# Editing a minibinder against a Streptosporangiales recombinase domain-containing protein

The target was a recombinase domain-containing protein from Streptosporangiales, possibly a single domain of it.

Target sequence: MNTTPTAPARRRGRPPCCPPEVVRRIIALRSQGSSLAAISRILNEEGVRTPAGGRVWQKSYVDRLLHTRYARELLDAPGTTA

Starting binder: HHPSLRDIILFMLVLEAIEKYRELGMTPEELKREIMRVTGLSEEKASDIIIVVMYDGEITFEEFESILRSDQ

In silico complex, binder last:
């Protein structure tokens, strides 16, 4: 048995810094009525990194993230929040 | 849809940067800086592009145009 899975590159080709739980949190805050600016402020105050690894969320990043197909599918998926 | 030649060229440069990112195993921050370098776009617009690519795996020209026209 000579199956050797390739270890992921540690410093290169990594997934974005903003994990799916952050995306779900942004969706939840938006659905609760928080403004884009308020969401960006909350993320900045908590030190949440942007998907590119930056430290400063702009409200446009929040808006763009919410308009991805990924986020829209999470928002529209029935039964995921039982 | 009235894409300018400049917008099409910028989009092609972005697609080339994304291919490099995938082939070389660049970090998202390195991809952001490469996009800024080859296109001259602001950090905010490059970060918007990164968001689409990271979560959807690709970016369409329509999404790219939307980002170019957004207020910063």
């Amino acid at each position: 048995m000579n199956t050797t899975p390739t270890a992921p590159a540690r410093r290169r080709g990594r997934p974005p810094c903003c994990p799916p739980e952050v995306v779900r949190r942004i969706i939840a805050l938006r659905s609760q009525g928080s403004s884009l600016a308020a969401i960006s402020r909350i993320l900045n105050e908590e030190g949440v990194r942007t998907p590119a690894g930056g430290r400063v969320w702009q409200k446009s990043y929040v808006d763009r993230l919410l308009h991805t197909r990924y986020a829209r599918e999470l928002l529209d998926a029935p039964g995921t929040t039982a | 849809h009235h894409p300018s030649l400049r917008d099409i060229i910028l989009f092609m440069l972005v697609l080339e940067a994304i291919e490099k990112y995938r082939e070389l195993g660049m970090t998202p921050e390195e991809l952001k800086r490469e996009i800024m370098r080859v296109t001259g776009l602001s950090e905010e617009k490059a970060s918007d592009i990164i968001i689409v690519v990271m979560y959807d795996g690709e970016i369409t020209f329509e999404e790219f145009e939307s980002i170019l026209r957004s207020d910063q």

Every effect described here rests on scoring a predicted interface; neither structures nor outcomes were measured.

## The loop after helix 1

Round 1 applied Gly25Gln to the starting binder, the initial reference, at a loop position with no consistent target contact. The edit was predicted to be tolerated, and the reference stayed. Gln25 only grazed target Arg11, Gly13 and Arg14, while binder Pro28 gained packing on target Cys17. Such glancing contacts probably buried too little surface to matter.

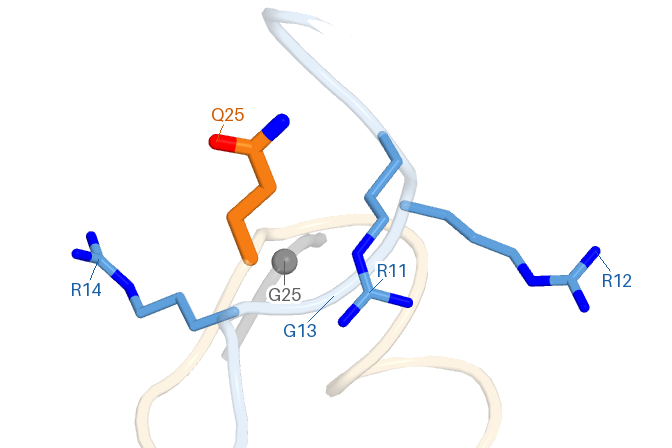
Gly25Gln near target Arg11, Arg12, Gly13 and Arg14, with the old residue in gray, the new side chain in orange and target residues in blue. Only one of the repeated predictions is pictured each time, with dashes for its possible hydrogen bonds; the text goes by what most predictions agree on, which may be fewer bonds.

Round 2 tried Met26Lys next door, where methionine had brushed target Arg14. The score was essentially unchanged, and the edit was dropped. Lys26 found no lasting partner, and binder Glu44 lost its packing on target Gln58. The methionine side chain had apparently contributed little.

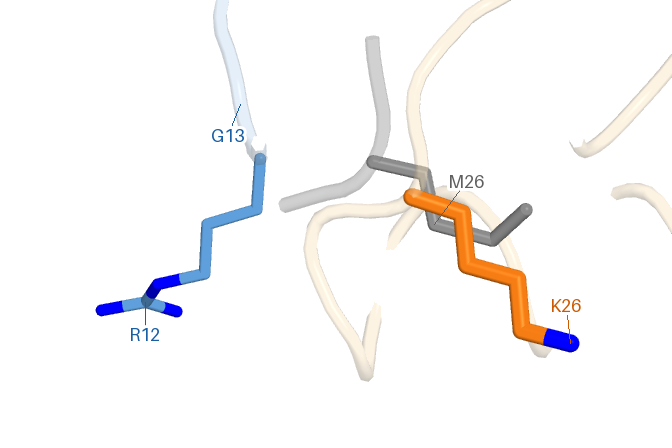
Met26Lys beside target Arg12 and Gly13.

## The flanks around target Tyr61, Arg64 and Arg69

Round 3 combined Arg22Glu/Glu44Asn/Ser66Lys. In the binder, Arg22 of helix 1 had no regular partner, Glu44 of helix 3 lay against target Gln58 and Tyr61, and Ser66 of helix 4 hydrogen-bonded to target Arg64. The set was level with the reference by the score and was not kept. The binder shifted position, with Glu22 skimming target Arg10, Asn44 packing and hydrogen-bonding with target Tyr61, and Lys66 only just reaching target Arg64. Gains and losses may have cancelled.

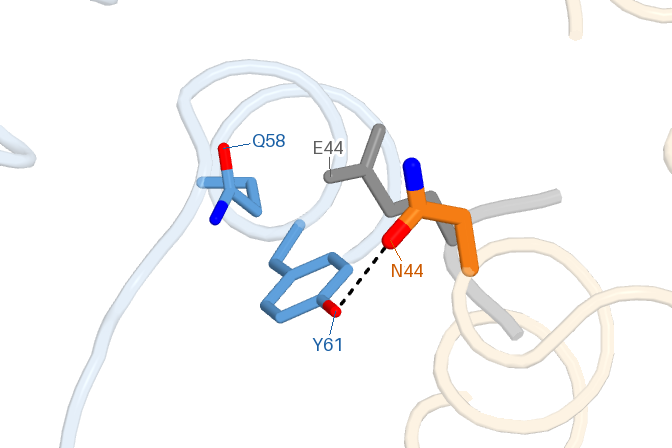
Glu44Asn with target Gln58 and Tyr61.

Round 4 introduced Leu24Met/Glu63His/Ile67Lys. Binder Leu24 in helix 1 had no steady partner; in helix 4, Glu63 grazed target Arg69 and Ile67 rested on target Arg64. Predicted binding hardly moved, so the reference stood. Met24 remained unengaged, and His63 packed and hydrogen-bonded with target Arg64, which also gained a salt bridge to binder Asp48. Binder Tyr21 reached target Gly13 and the Arg14 backbone, while binder Tyr55 lost packing on target Cys18. Lys67 put a positive charge near target Arg64, possibly offsetting the added bonds.

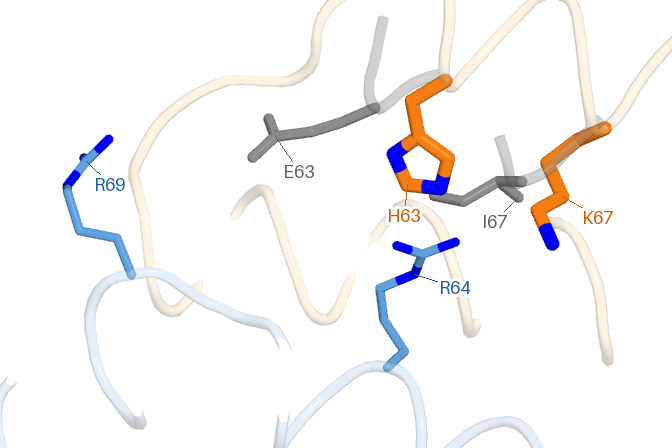
Glu63His/Ile67Lys with target Arg64 and Arg69.

Round 5 made Glu58Ile in the loop after helix 3, where glutamate formed a salt bridge with target Arg69. The edit was predicted to be neutral and was set aside. Ile58 made only faint contact with that arginine. Exposed salt bridges often yield little because water solvates the separate charges well, which may have applied here.

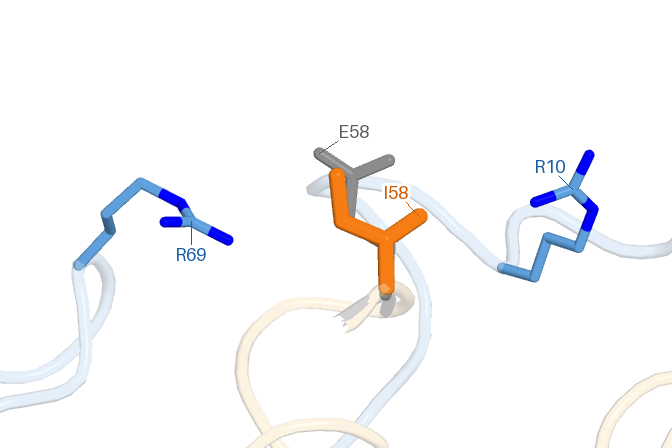
Glu58Ile near target Arg10 and Arg69, with the old binder laid onto the new pose.

## Helix 3 and its neighbours at target Ser60 to Leu65

Round 6 tested Ser47Val in helix 3, where serine sat against target Tyr61. The variant was superior by the score and became the reference. Val47 kept that contact and also reached target Ala52. Its branched, nonpolar side chain probably suited the space between an aromatic ring and a methyl group better than a hydroxyl did.

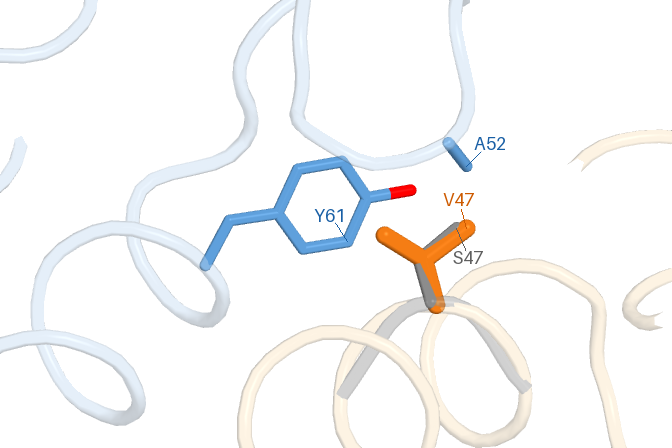
Ser47Val with target Ala52 and Tyr61.

Round 7 brought together Arg22Leu/Asp48Tyr/Ile51Ser. Binder Arg22 had no persistent contact. On helix 3, Asp48 lay against target Ser60 and Arg64, and Ile51 nestled among target Pro51, Tyr61, Arg64 and Leu65. The combination was predicted to be severely damaging and was discarded. The binder could no longer be placed reliably, so no new contacts could be read. Loss of the isoleucine's nonpolar bulk was a plausible cause, though crowding by Tyr48 or an effect of Leu22 could not be excluded.

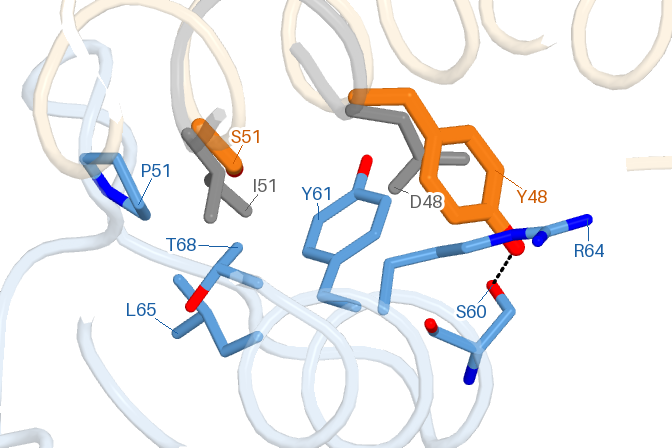
Asp48Tyr/Ile51Ser with target Pro51, Ser60, Tyr61, Arg64 and Leu65.

Round 8 examined Glu44Asn alone; in this reference the glutamate leaned on target Tyr61. The edit was predicted to be tolerated without benefit and was not carried forward. As in round 3, Asn44 kept the packing and added a hydrogen bond to the tyrosine. That bond may simply have replaced one to water.

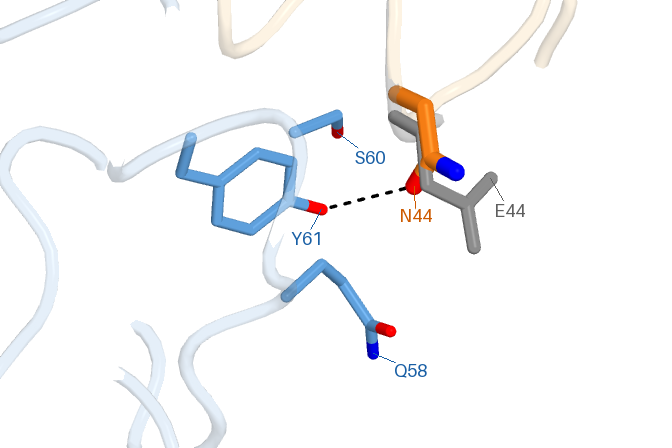
Glu44Asn with target Gln58, Ser60 and Tyr61.

Round 9 applied Asp48Glu/Ile51Lys/Asp56Glu along helix 3. Binder Asp48 touched target Ser60 and Arg64, and Ile51 occupied the patch around target Tyr61 and Leu65. Binder Asp56 packed against target Thr68 and Arg69 and hydrogen-bonded to the backbone of target Arg69 and Tyr70. Together the edits were predicted to destabilize the complex greatly, and the reference was retained. No dependable binding arrangement emerged. Lysine probably fitted the largely nonpolar patch poorly, and the longer Glu56 might have misaligned the backbone bonds, but the effects were not separable.

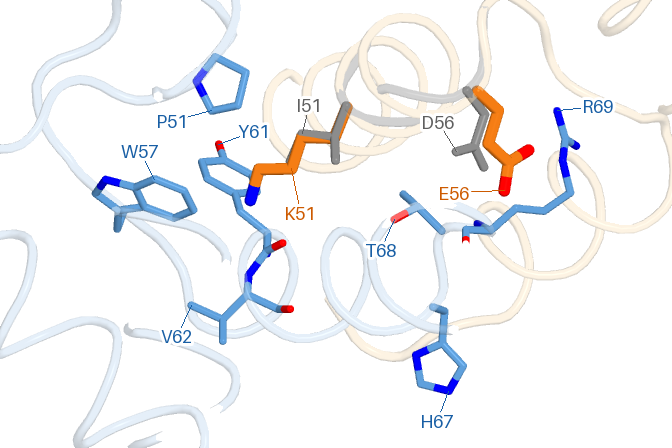
Ile51Lys/Asp56Glu near target Pro51, Tyr61, Thr68 and Arg69, with the variant laid onto the earlier design's pose.

Round 10 made the single edit Ile51Asp, replacing the side chain enclosed by target Pro51, Tyr61, Arg64 and Leu65. The variant was far inferior by the score and was rejected. Its position on the target was uncertain. Burying a carboxylate in place of a hydrocarbon would be expected to cost both packing and hydration. An edit here was thus sufficient for a large loss, suggesting that removal of Ile51 had also mattered in rounds 7 and 9.

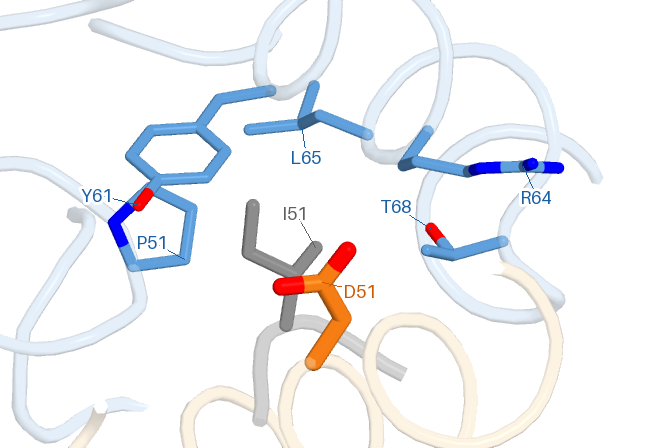
Ile51Asp with target Pro51, Tyr61, Arg64, Leu65 and Thr68.

Round 11 tried Ser66Asn on helix 4, where serine hydrogen-bonded to target Arg64. The score showed no real difference, leaving the reference in place. Asn66 preserved the bond, although binder Tyr21 lost packing on target Arg14 and binder Glu58 lost its salt bridge to target Arg69. With lysine also accepted in round 3, this position appeared permissive.

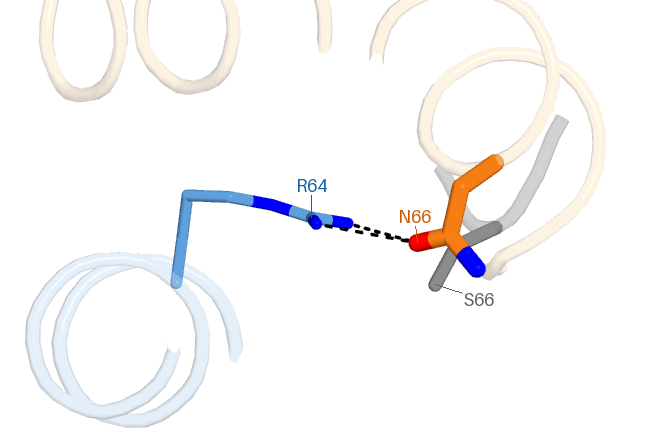
Ser66Asn beside target Arg64.

Round 12 tested Asp48Asn on helix 3, where aspartate rested on target Ser60 and Arg64. The edit was predicted to improve binding and joined Val47 in the reference. Asn48 hydrogen-bonded to target Ser60 and packed against target Tyr61 and Arg64, while the same Tyr21 and Glu58 contacts of the binder lapsed as in round 11. An amide can donate as well as accept hydrogen bonds and is cheaper to bury than a carboxylate, which may have outweighed the lost attraction to the arginine.

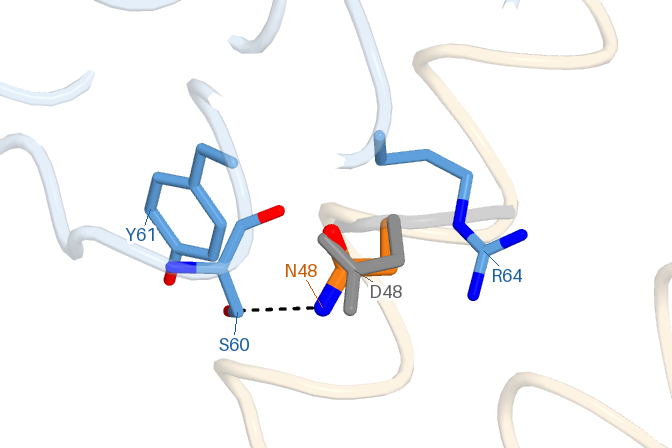
Asp48Asn with target Ser60, Tyr61 and Arg64.

## Around the target's N-terminal segment and Ala52

Round 13 introduced Tyr55Glu near the end of helix 3. The tyrosine contacted target Pro16, Val23, Pro51, Leu65, Thr68 and Tyr70 and hydrogen-bonded to the backbone of target Cys18. The edit was predicted to impair binding and was dropped. Glu55 formed a salt bridge with target Arg10 but retained packing only on target Leu65 and Thr68. Binder Asn48 gained a hydrogen bond to target Arg64 and lost packing on target Tyr61, and binder Glu44 parted from target Gln58. The new polar contacts apparently could not replace a ring filling a mostly nonpolar pocket.

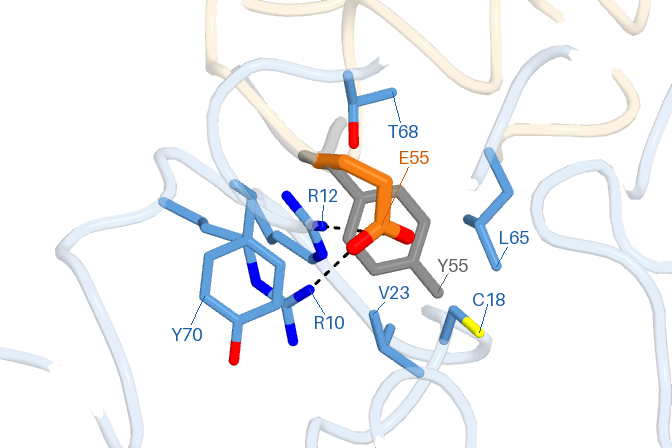
Tyr55Glu with target Arg10, Cys18, Val23, Leu65, Thr68 and Tyr70.

Round 14 made Met26Trp in the loop after helix 1, where methionine lightly touched target Arg14. The variant was comparable by the score and was not adopted. Trp26 merely skimmed target Arg12, Gly13 and Arg14, and the backbone bond between binder Glu29 and target Ala52 disappeared. The large ring seemingly found no pocket to fill.

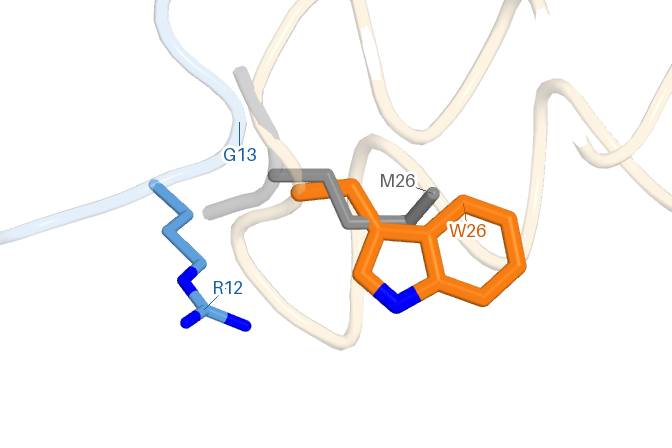
Met26Trp beside target Arg12 and Gly13.

Round 15 combined Glu29Ala/Glu43Asp/Tyr55Glu. Binder Glu29 in helix 2 shared a backbone hydrogen bond with target Ala52, Glu43 in helix 3 grazed target Tyr61, and Tyr55 filled the pocket described in round 13. The set was predicted to be highly damaging, and the reference held. Ala29 now only brushed target Ala52, and Asp43 remained marginal. Glu55 lay against target Cys17, Thr68 and Tyr70 and kept the bond to the Cys18 backbone. The loss exceeded that of Tyr55Glu alone, so the accompanying edits probably added to it, perhaps by loosening the contact with target Ala52.

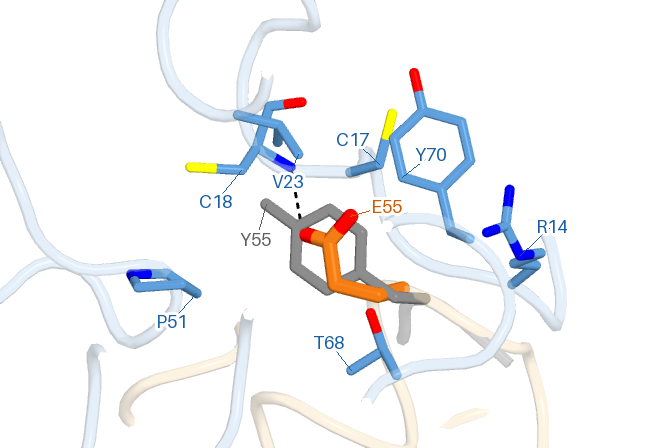
Tyr55Glu with target Cys17, Cys18, Val23, Pro51, Thr68 and Tyr70.

Round 16 applied Pro28Leu/Asp56Leu/Gly57Gln. Binder Pro28 in helix 2 sat on target Ala52, Asp56 packed on target Thr68 and Arg69 and bonded to the backbone of target Arg69 and Tyr70, and the binder's loop residue Gly57 had no regular partner. A large destabilization of the complex was predicted, and none of the edits was kept. The binder's placement was too uncertain to assign contacts. Leucine's side chain cannot accept the hydrogen bonds that aspartate can, and replacing proline and glycine may have altered the binder's backbone; any of these could have contributed.

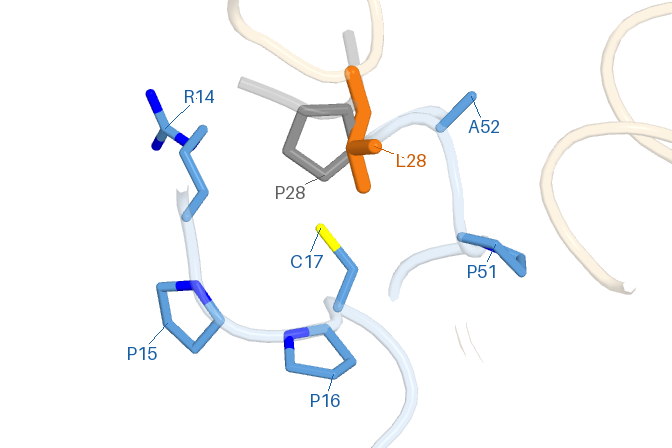
Pro28Leu with target Arg14, Pro15, Pro16, Cys17, Pro51 and Ala52.

Round 17 tested Glu23Arg/Ile50Val/Met54Ala. Binder Glu23 in helix 1 had no consistent contact; on helix 3, Ile50 touched target Ala52 and Met54 lay against target Pro15 and Pro16. The set was predicted to be advantageous and became the reference. Arg23 grazed target Arg11, Val50 stayed on target Ala52, and Ala54 kept target Pro16. Target Arg14 gained a backbone-to-backbone bond with binder Met26 and packing from binder Pro28. Binder Glu58 recovered its salt bridge, while binder Tyr55 lost contact with target Thr68. Smaller side chains may have let the target's N-terminal segment settle closer, although no edit was tested separately.

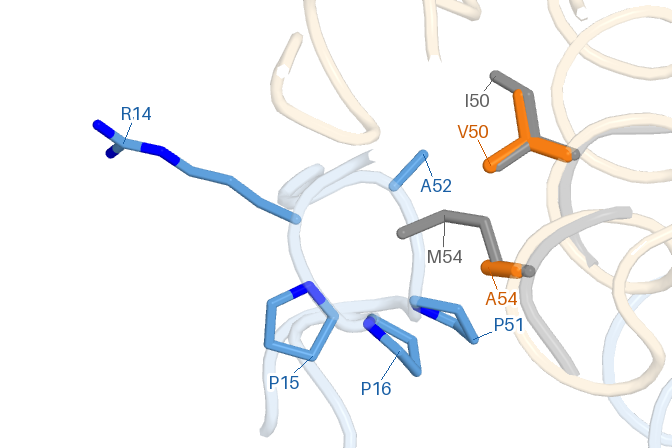
Ile50Val/Met54Ala with target Arg14, Pro15, Pro16, Pro51 and Ala52.

## The whole interface

The best design carried Glu23Arg/Ser47Val/Asp48Asn/Ile50Val/Met54Ala and was far superior to the starting binder by the score, with a confidently predicted interface.

Final binder: HHPSLRDIILFMLVLEAIEKYRRLGMTPEELKREIMRVTGLSEEKAVNIVIVVAYDGEITFEEFESILRSDQ

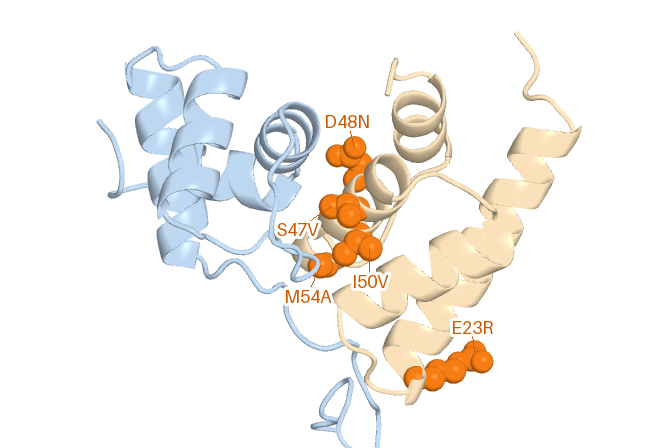
The final complex, with the target in pale blue, the binder in pale orange and side chains that differ from the start as orange spheres.

The predictions favored an interface carried by binder helix 3, with nonpolar Ile51 against target Pro51, Tyr61, Arg64 and Leu65, and aromatic Tyr55 in the adjoining pocket. They preferred a small hydrophobic valine to serine at binder position 47, and a neutral amide to aspartate at 48. Smaller residues at binder positions 50 and 54 were favored as a set with Arg23, in a model where binder Tyr21, Arg22 and Met26 hydrogen-bonded to the target backbone at Arg12 and Arg14. Binder Asp56 seemed worth preserving for its bonds to the target backbone, though it was only edited alongside other residues.

Edits at binder positions 25, 26, 44, 58 and 66 made little predicted difference. The predictions argued against charged or small polar replacements for Ile51, and against trading the Tyr55 ring for an acid, even on this arginine-rich target.